Researcher: The target is a MaoC-like domain-containing protein from a Pyrinomonadaceae bacterium: MPYAGDYSFADLQEGMECEREYHVNAAVYNAFLETFGDTSRIHVDDAYAKANGFKGRIMHGAILNGFLSQFIGLHFPGPLGLLLTCDIRYLKPCYLGDKLRLKAKITQKLESRKVVVLDVSFYNEDQKYVAAKCRVKVAVMLN

The starting design is a 74-residue minibinder: SEEEDLKYILRELSEMEEFMVEFAKENGGDVEKVKEIFSRAKSFFRRNPEYGREGFEDFRFLLKDFLMAMILSS

Structure prediction before any mutation:
């Protein structure tokens, strides 16, 4: 995928925002299951998931961590960004085929450490709710 | 084509595997587990070539981040 951002630390300011769409497509969903082997019934069995009050199989929360890492490293701040910490709260499920909108906002810029703090949310556009909220610290490397 | 995409995907996975195996050795990680995970990833894309490069590109970053975290937490 092409880079969409390449921000230096100087380019980043508190209040800056960025959004990106992510798709829970079959490749990501199924590659994760088969590669990492976490085949808990809630993730692989539609009937079981429905019996437990869901619309069908639910996506592993860890996939959101991957989308977030890609966002940080390729888009905002981009290649100079290094994810230091990530606190994710998984609020509501994502399903195969769902479109997610990641919204990020820089809430702090720490000059001495060359670190920015971002608040990030994943809004599930198909289900109409916030699927996860994240707080991340990102070091911005020198070019 | 699906065949060209698959060749690209398998090459990229092999390059990443070489890197991640060395990373595991340097950080006391489980090298055999890393190899097993890459074997599963290659097998998946061989069986599902229709996902193409776009599907793989989304997955490769998840794979890299998950493996690095797994190795460093060991």
């Amino acid at each position: 995928m092409p880079y969409a951002g390449d921000y230096s630390f100087a380019d980043l300011q508190e209040g800056m925002e960025c959004e990106r769409e992510y798709h829970v497509n079959a490749a990501v969903y199924n590659a994760f299951l088969e590669t990492f082997g976490d085949t808990s019934r809630i993730h692989v069995d539609d009937a079981y998931a429905k019996a437990n009050g869901f619309k069908g199989r639910i996506m592993h929360g860890a996939i959101l961590n991957g989308f977030l890492s890609q966002f940080i490293g390729l888009h905002f701040p981009g290649p100079l960004g290094l994810l230091l910490t990530c606190d994710i709260r998984y609020l509501k499920p994502c399903y195969l085929g769902d479109k997610l909108r990641l919204k990020a906002k820089i809430t702090q810029k720490l000059e001495s450490r060359k670190v920015v703090v971002l608040d990030v949310s994943f809004y599930n556009e198909d289900q109409k709710y916030v699927a996860a909220k994240c707080r991340v610290k990102v070091a911005v490397m020198l070019n | 084509s699906e065949e060209e995409d698959l060749k690209y995907i398998l090459r990229e996975l092999s390059e990443m595997e070489e890197f991640m195996v060395e990373f595991a050795k340097e950080n006391g990680g489980d090298v055999e587990k890393v190899k097993e995970i890459f074997s599963r990833a290659k097998s998946f894309f061989r069986r599902n070539p229709e996902y193409g490069r776009e599907g793989f590109e989304d997955f490769r970053f998840l794979l890299k981040d998950f493996l690095m975290a797994m190795i460093l937490s060991s």

Where do they meet?

Modeller: Mainly along two helical stretches of the target, Ala26 to Phe36 and Ala62 to Leu74, which the binder covers with its second and third helices. The site mixes hydrophobic side chains such as Phe32, Phe36 and Ile63 with polar ones such as Asn30, Glu34 and Gln70. Every structure and binding outcome here is computed, not measured.

Researcher: The first trial changes binder phenylalanine 44 to tyrosine and glutamate 57 to aspartate. Phe44 rests on target Asn30, Ala31 and Glu34, while Glu57 grazes Gln70. Is a gain, a loss or no change predicted?

Modeller: A loss. The variant has no reliable placement on the target, so neither the added hydroxyl nor the shorter acid can be singled out.

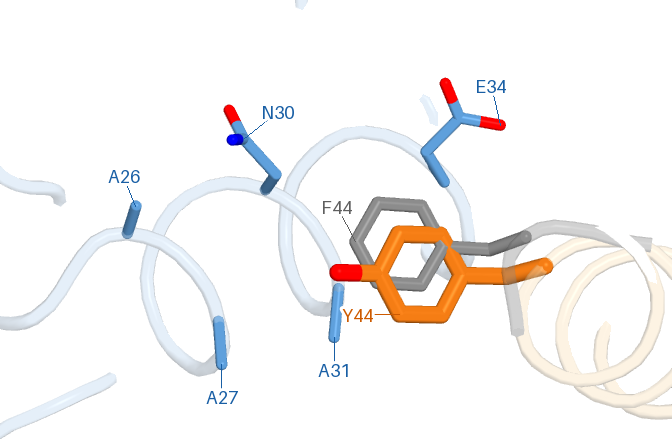
Phenylalanine 44 to tyrosine near target Asn30, Ala31 and Glu34, with the old side chain gray, the new one orange and target residues blue. Only one of the repeated predictions is pictured each time, with dashes for its possible hydrogen bonds; the text counts only contacts that most of the models share.

Researcher: Next, binder phenylalanine 44 to threonine, with aspartate 58 to histidine. Asp58 hydrogen-bonds to target Asn25. What is the predicted consequence for binding?

Modeller: It becomes weaker, and the pose is uncertain. Losing either the broad ring or the hydrogen bond could be responsible.

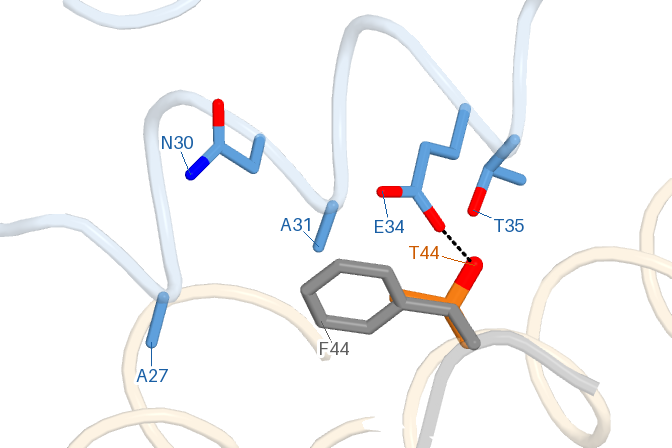
Phenylalanine 44 to threonine, with target Asn30, Ala31 and Glu34.

Researcher: Now binder leucine 62 to glycine and phenylalanine 66 to leucine. Leu62 sits against target Phe32, Phe36, Ile63 and Gly66, and Phe66 against Phe36. Is this modelled as a stronger or weaker binder than the running best?

Modeller: A weaker one, without a dependable pose. Glycine removes a hydrophobic side chain and tends to loosen helices, though it isn't tested alone.

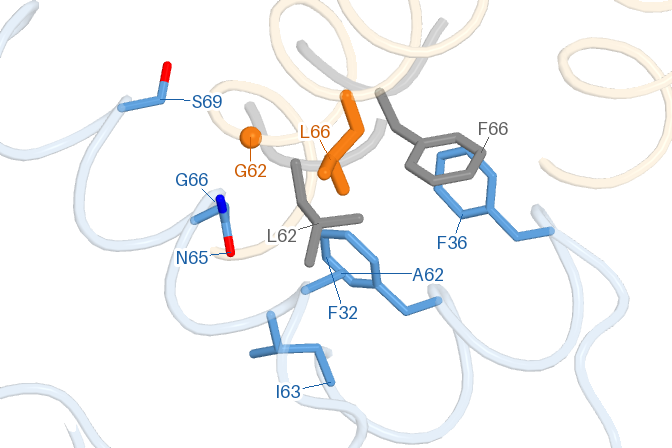
Leucine 62 to glycine and phenylalanine 66 to leucine, with target Phe32, Phe36 and Ile63.

Researcher: Take binder arginine 40 to glycine and phenylalanine 66 to tyrosine. Arg40 lies against target Thr35, and Phe66 against Phe36. Which way does predicted binding move?

Modeller: Downward, with no clear docking. Glycine may destabilize the second helix, or the hydroxyl may sit poorly beside target Phe36.

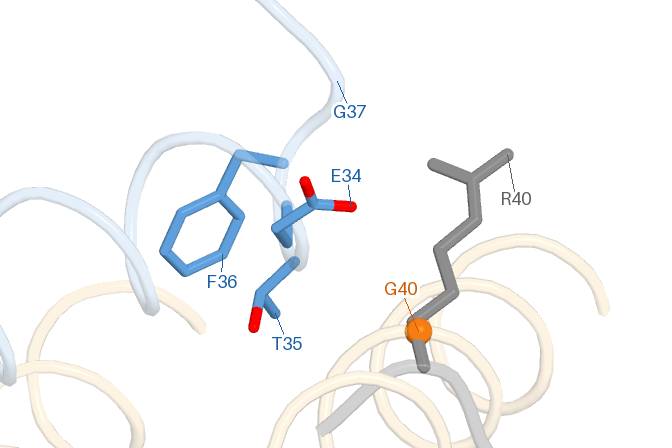
Arginine 40 to glycine, with target Glu34, Thr35 and Phe36.

Researcher: Then binder tyrosine 51 to phenylalanine, glutamate 57 to tyrosine and leucine 62 to tryptophan. Tyr51 touches target Ala26 and Ala27 and hydrogen-bonds to Asn30; Glu57 skims Gln70, and Leu62 meets the patch around Phe32. Is this expected to enhance or reduce affinity?

Modeller: Expected to reduce it. The pose is unresolved, so crowding by tryptophan and the missing Tyr51 hydroxyl are only candidate explanations.

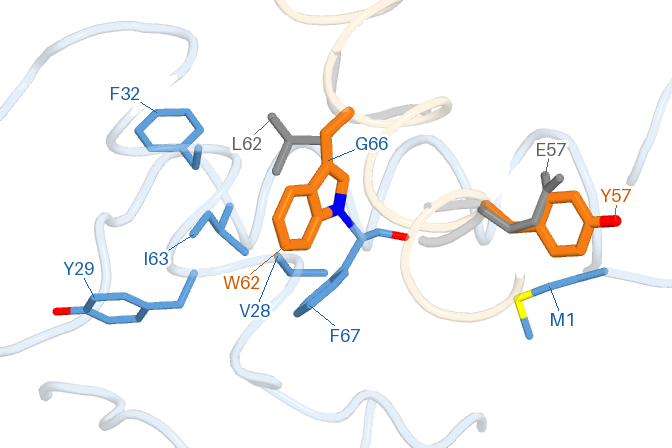
Leucine 62 to tryptophan and glutamate 57 to tyrosine, laid onto the earlier design's pose, with target Val28, Phe32, Ile63 and Phe67.

Researcher: What about binder phenylalanine 61 to tyrosine and phenylalanine 66 to threonine? Phe61 lies on target Gln70 and Leu74, and Phe66 on Phe36. Is the pair predicted to strengthen or weaken binding?

Modeller: To strengthen it greatly, so this becomes the running best. Both new residues keep those partners. Binder Phe59 now also reaches target Phe32, and binder Leu67 and Met70 close on Phe36. Perhaps the smaller threonine lets the third helix settle, but the tyrosine could share the credit.

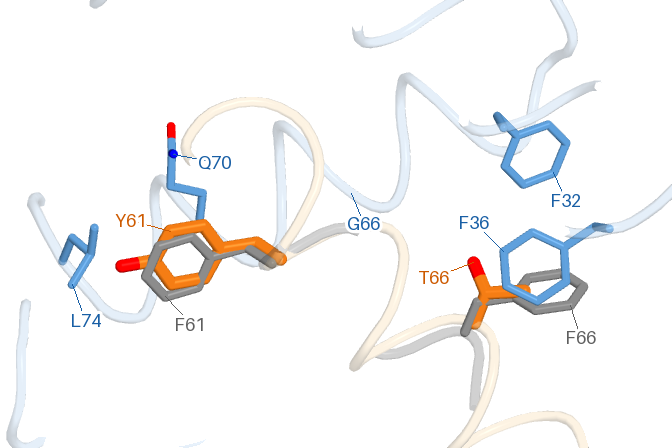
Phenylalanine 61 to tyrosine and phenylalanine 66 to threonine, with target Phe32, Phe36, Gln70 and Leu74.

Researcher: On that design, binder isoleucine 37 to aspartate, arginine 40 to phenylalanine and phenylalanine 44 to valine. Ile37 touches target Thr35 and Phe36, Arg40 touches Thr35, and Phe44 covers Asn30, Ala31 and Glu34. Predicted gain, loss or no change?

Modeller: A large loss, with no trustworthy pose. Much of the second helix's contact face changes at once, and a charge beside target Phe36 is one plausible cost.

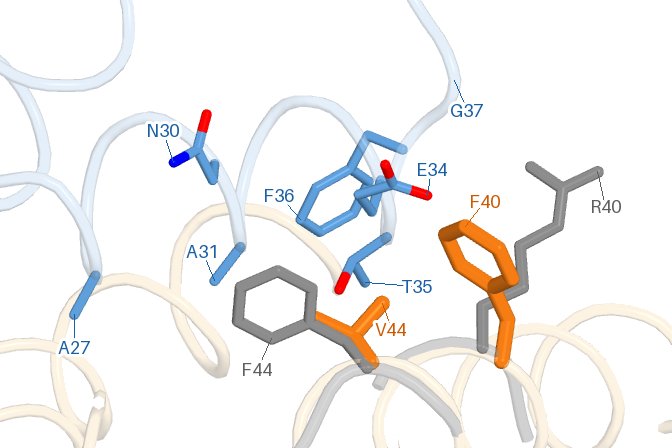
Phenylalanine 44 to valine and arginine 40 to phenylalanine, laid onto the earlier design's pose, with target Ala31, Glu34 and Thr35.

Researcher: Consider binder aspartate 58 to leucine alone. Asp58 hydrogen-bonds to target Asn25 and touches Val28. What does that do to modelled binding?

Modeller: It weakens. Leucine reaches target Tyr22, Val28, Phe67 and Gln70, but the Asn25 bond goes. Binder Tyr51 also loses target Ala26 and its bond to Asn30, and binder Phe59 leaves Phe32. Here the new packing apparently fails to repay those losses.

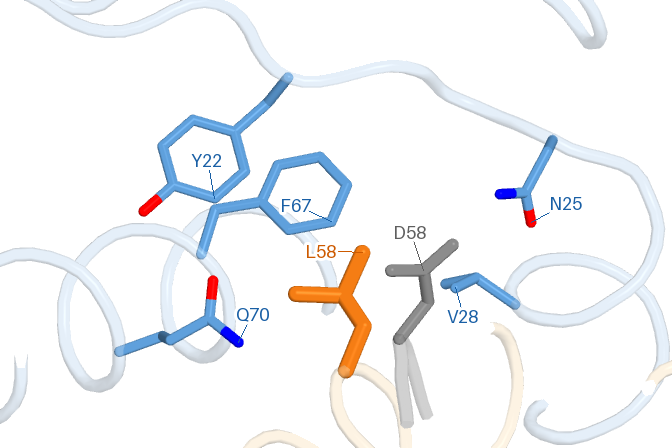
Aspartate 58 to leucine, with target Tyr22, Asn25, Val28, Phe67 and Gln70.

Researcher: And binder phenylalanine 44 to alanine, in place of the ring over target Asn30, Ala31 and Glu34? Stronger or weaker than the running best, by prediction?

Modeller: Weaker. Alanine keeps only target Glu34, while binder Tyr51 loses its bond to Asn30 and binder Phe59 loses Phe32. This isolated substitution suggests that the ring both covers the target helix and steadies nearby contacts.

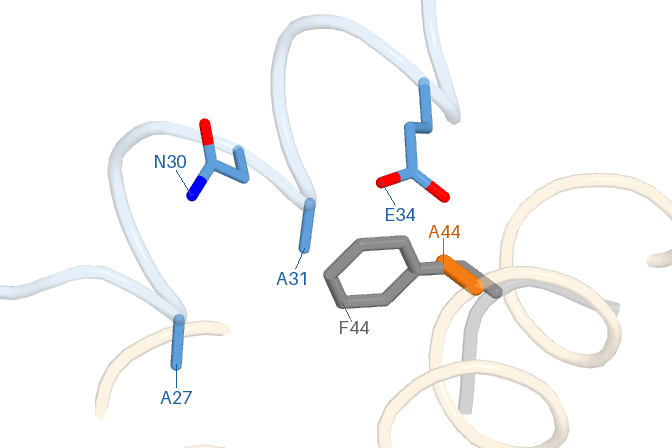
Phenylalanine 44 to alanine, with target Asn30, Ala31 and Glu34.

Researcher: Next come binder leucine 62 to aspartate, leucine 63 to glutamate and leucine 67 to isoleucine. Leu62 contacts target Phe32, Ile63 and Gly66; the others contact Phe36. In which direction does computed binding go?

Modeller: Sharply downward, and no convincing pose emerges. Acids against this hydrophobic surface would probably shed water without finding compensating partners.

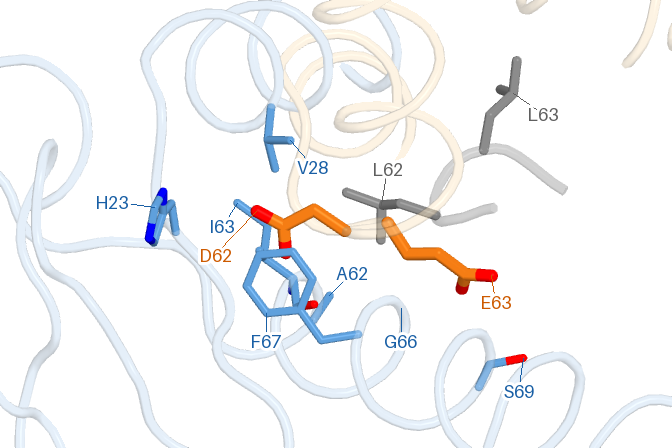
Leucine 62 to aspartate and leucine 63 to glutamate, laid onto the earlier design's pose, with target Ile63, Gly66 and Phe67.

Researcher: Now binder arginine 40 to tyrosine, phenylalanine 45 to methionine and aspartate 58 to serine. Arg40 meets target Thr35, Phe45 brushes Ala31, and Asp58 engages Asn25 and Val28. Expected to enhance affinity or reduce it?

Modeller: To reduce it greatly. With the placement uncertain, contacts can't explain the result.

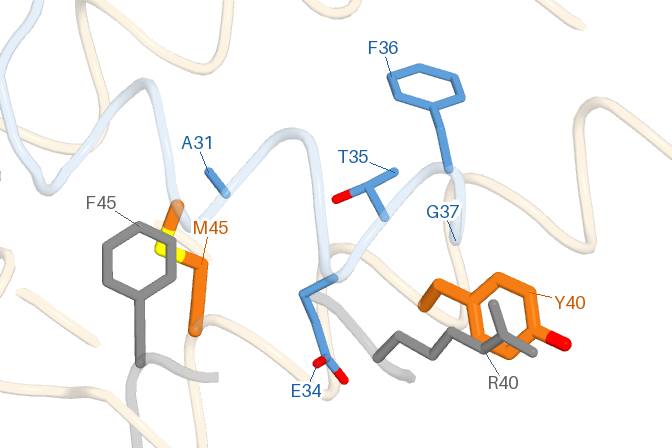
Arginine 40 to tyrosine and phenylalanine 45 to methionine, with target Ala31, Glu34 and Thr35.

Researcher: Another trial combines binder glycine 55 to alanine, aspartate 58 to leucine and alanine 69 to glutamine. Gly55 grazes target Ala27, Asp58 meets Asn25 and Val28, and Ala69 has no lasting partner. Is binding predicted to strengthen or weaken?

Modeller: To strengthen, making this the running best. Leu58 again reaches target Tyr22, Val28, Phe67 and Gln70, with the same losses at binder Tyr51 and Phe59, but binder Leu62 now gains Phe67. Ala55 and Gln69 only brush target Ala27 and Asn65. Since leucine alone fared worse, one or both companions matter; alanine may stiffen the third helix.

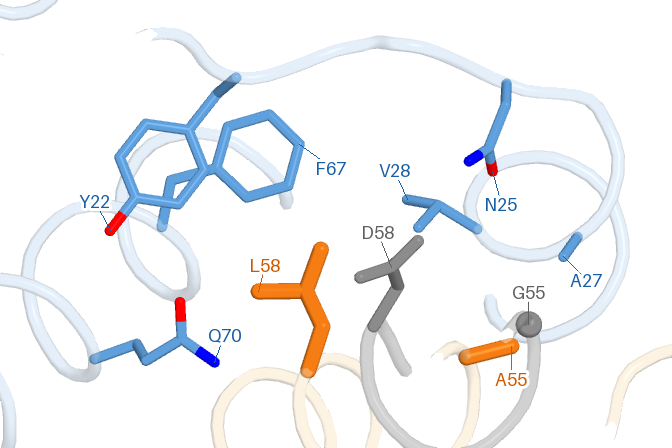
Aspartate 58 to leucine and glycine 55 to alanine, with target Tyr22, Ala27, Val28 and Phe67.

Researcher: From there, binder tyrosine 51 to methionine and glutamate 57 to lysine. Tyr51 rests on target Ala27, and Glu57 skims Gln70. Gain, loss or no change in the prediction?

Modeller: A large loss. Met51 and Lys57 keep the same partners, so the contacts don't explain it. The charge reversal or the missing ring might disturb the binder itself.

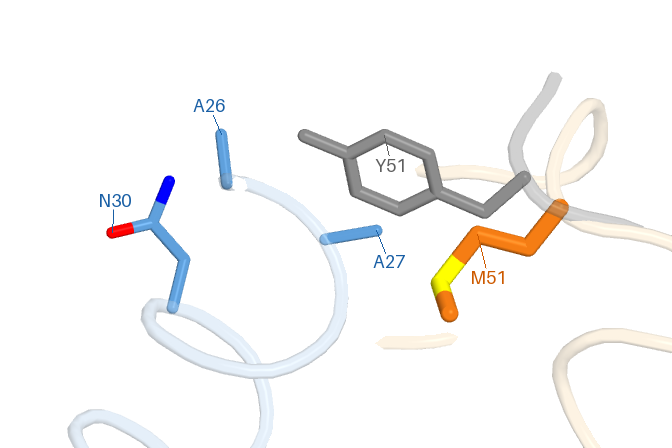
Tyrosine 51 to methionine, with target Ala26, Ala27 and Asn30.

Researcher: Suppose the only substitution is binder leucine 58 to aspartate, at the spot facing target Tyr22, Val28, Phe67 and Gln70. What follows for predicted binding?

Modeller: It becomes weaker. Aspartate only grazes target Asn25, Val28 and Gln70. Binder Glu57 gains a backbone hydrogen bond with target Gln70 and binder Tyr61 gains Leu74, but binder Leu62 loses Phe67 and Thr66 loses Phe32. In this background, leucine seems the better match for the hydrophobic patch.

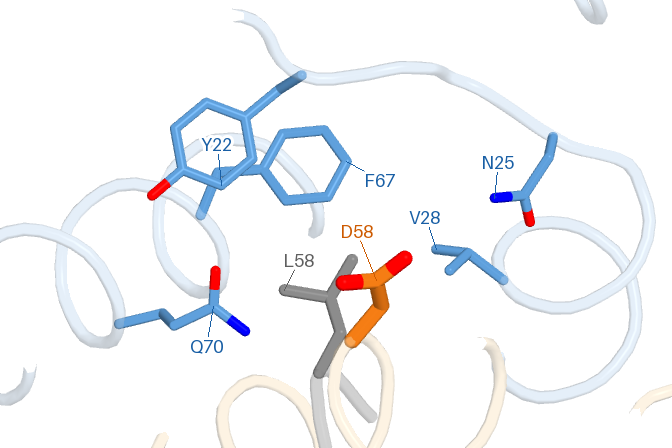
Leucine 58 to aspartate, with target Tyr22, Asn25, Val28 and Phe67.

Researcher: Then binder leucine 58 to glutamate, tyrosine 61 to phenylalanine and glutamine 69 to alanine. Leu58 occupies that patch, Tyr61 lies on target Ser69 and Gln70, and Gln69 brushes Asn65. A stronger or weaker predicted binder?

Modeller: A much weaker one. Glu58 hydrogen-bonds to target Asn25, Phe61 meets Gln70 and Leu74, and Ala69 has no steady contact. Binder Asp65 bonds to target Ser69, while binder Leu62 loses Phe67. The hydrogen bonds seemingly can't replace the hydrophobic packing, though any of these substitutions may contribute.

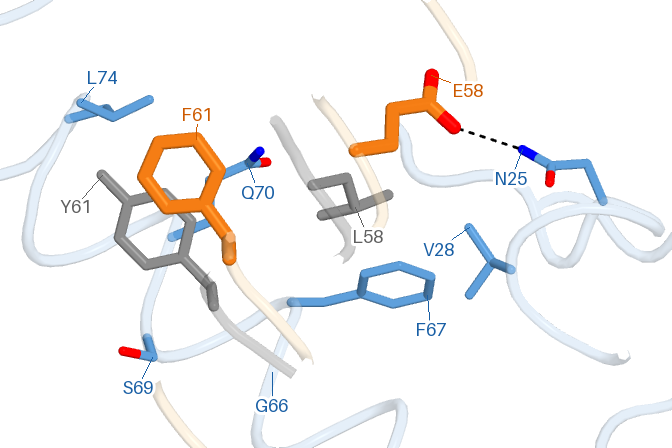
Leucine 58 to glutamate and tyrosine 61 to phenylalanine, with target Asn25, Phe67, Gln70 and Leu74.

Researcher: How about binder alanine 41 to methionine, phenylalanine 59 to tyrosine and leucine 62 to alanine? Ala41 grazes target Thr35, Phe59 covers Ala31 and Thr35, and Leu62 touches Phe32, Ile63, Gly66 and Phe67. Which way does modelled binding shift?

Modeller: Far downward, with no settled pose. The larger side chains may crowd target Thr35, or alanine may leave a gap by Phe32.

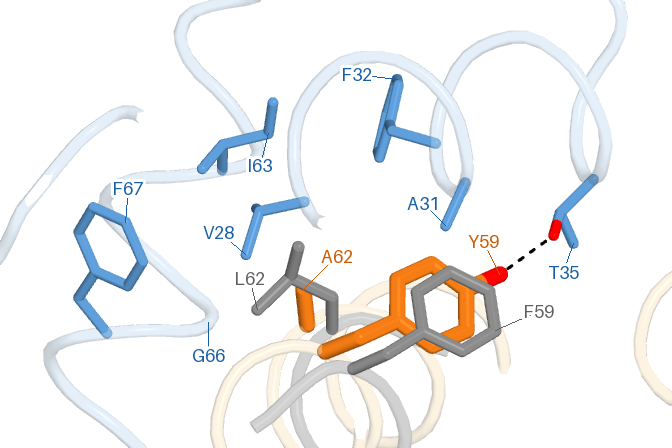
Phenylalanine 59 to tyrosine and leucine 62 to alanine, with target Ala31, Phe32, Thr35 and Ile63.

Researcher: Take binder leucine 62 to valine alone, facing those same target residues around Phe32. Expected to enhance or reduce affinity?

Modeller: To enhance it, and this becomes the running best. Valine keeps target Phe32, Ile63 and Gly66 but not Phe67, and binder Leu58 lets go of Gln70. Meanwhile binder Ala41, Phe59 and Tyr61 gain target Thr35, Phe32 and Leu74, respectively. A shorter but still hydrophobic side chain probably lets its neighbours sit closer.

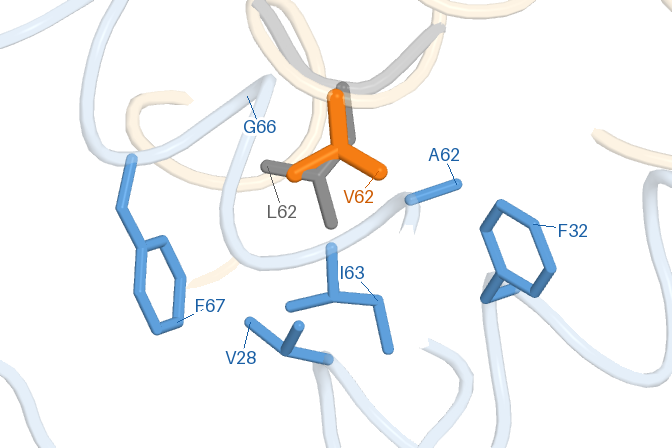
Leucine 62 to valine, with target Phe32, Ile63, Gly66 and Phe67.

Researcher: And binder leucine 58 to serine, where leucine now contacts target Tyr22, Val28 and Phe67? Is that predicted to strengthen or weaken binding?

Modeller: To weaken it. Serine merely brushes target Gln70, and binder Ala41 loses Thr35. It is presumably too small and polar to cover the patch.

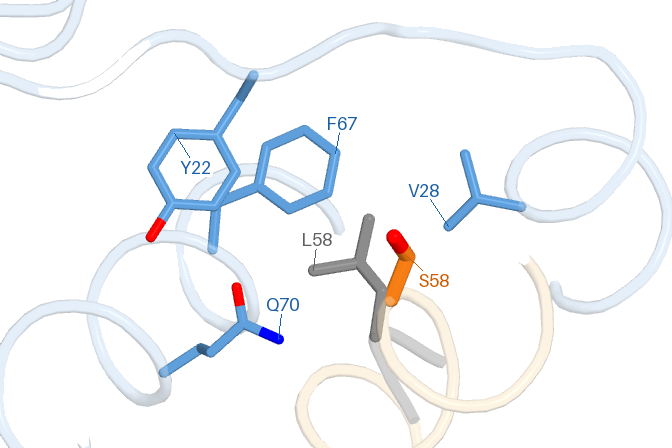
Leucine 58 to serine, with target Tyr22, Val28, Phe67 and Gln70.

Researcher: Which design is best overall?

Modeller: The Val62 design, which also carries Ala55, Leu58, Tyr61, Thr66 and Gln69. It is predicted to bind far better than the start, with a confidently modelled interface: SEEEDLKYILRELSEMEEFMVEFAKENGGDVEKVKEIFSRAKSFFRRNPEYGREAFELFRYVLKDTLMQMILSS

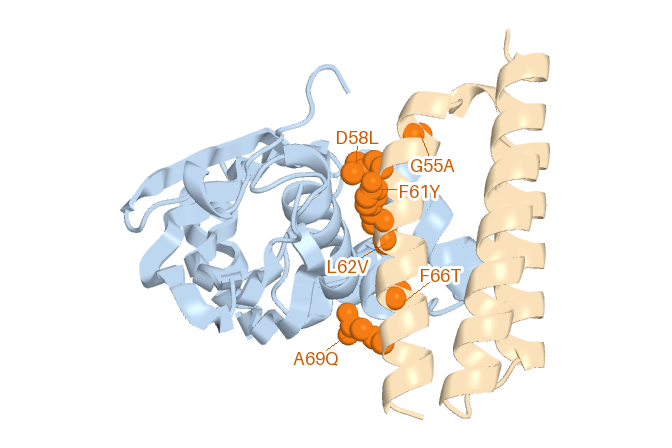
The final complex, with the target pale blue, the binder pale orange and side chains that differ from the start as orange spheres.

Researcher: So what does this target want from a binder?

Modeller: The predictions favor a closely fitted, mostly hydrophobic face. Binder Ile37, Leu63, Thr66, Leu67 and Met70 surround target Phe36, while Phe59 and a compact Val62 meet Phe32. Leucine at 58 suits target Tyr22, Val28 and Phe67, but its advantage appears only alongside Ala55 and Gln69. Tyr61, over target Ser69, Gln70 and Leu74, is favored as a pair with Thr66. On the second helix, the ring of binder Phe44 beats alanine, and Arg47 holds a salt bridge with target Glu34, although that residue is never varied.

The predictions disfavor stripping the ring from binder position 44, or putting aspartate or serine at 58 once its companions are in place. With less certainty, because the substitutions come in groups, they also argue against acids facing the target's phenylalanines, very small or very bulky residues at 62, and replacing binder Arg40 or Tyr51.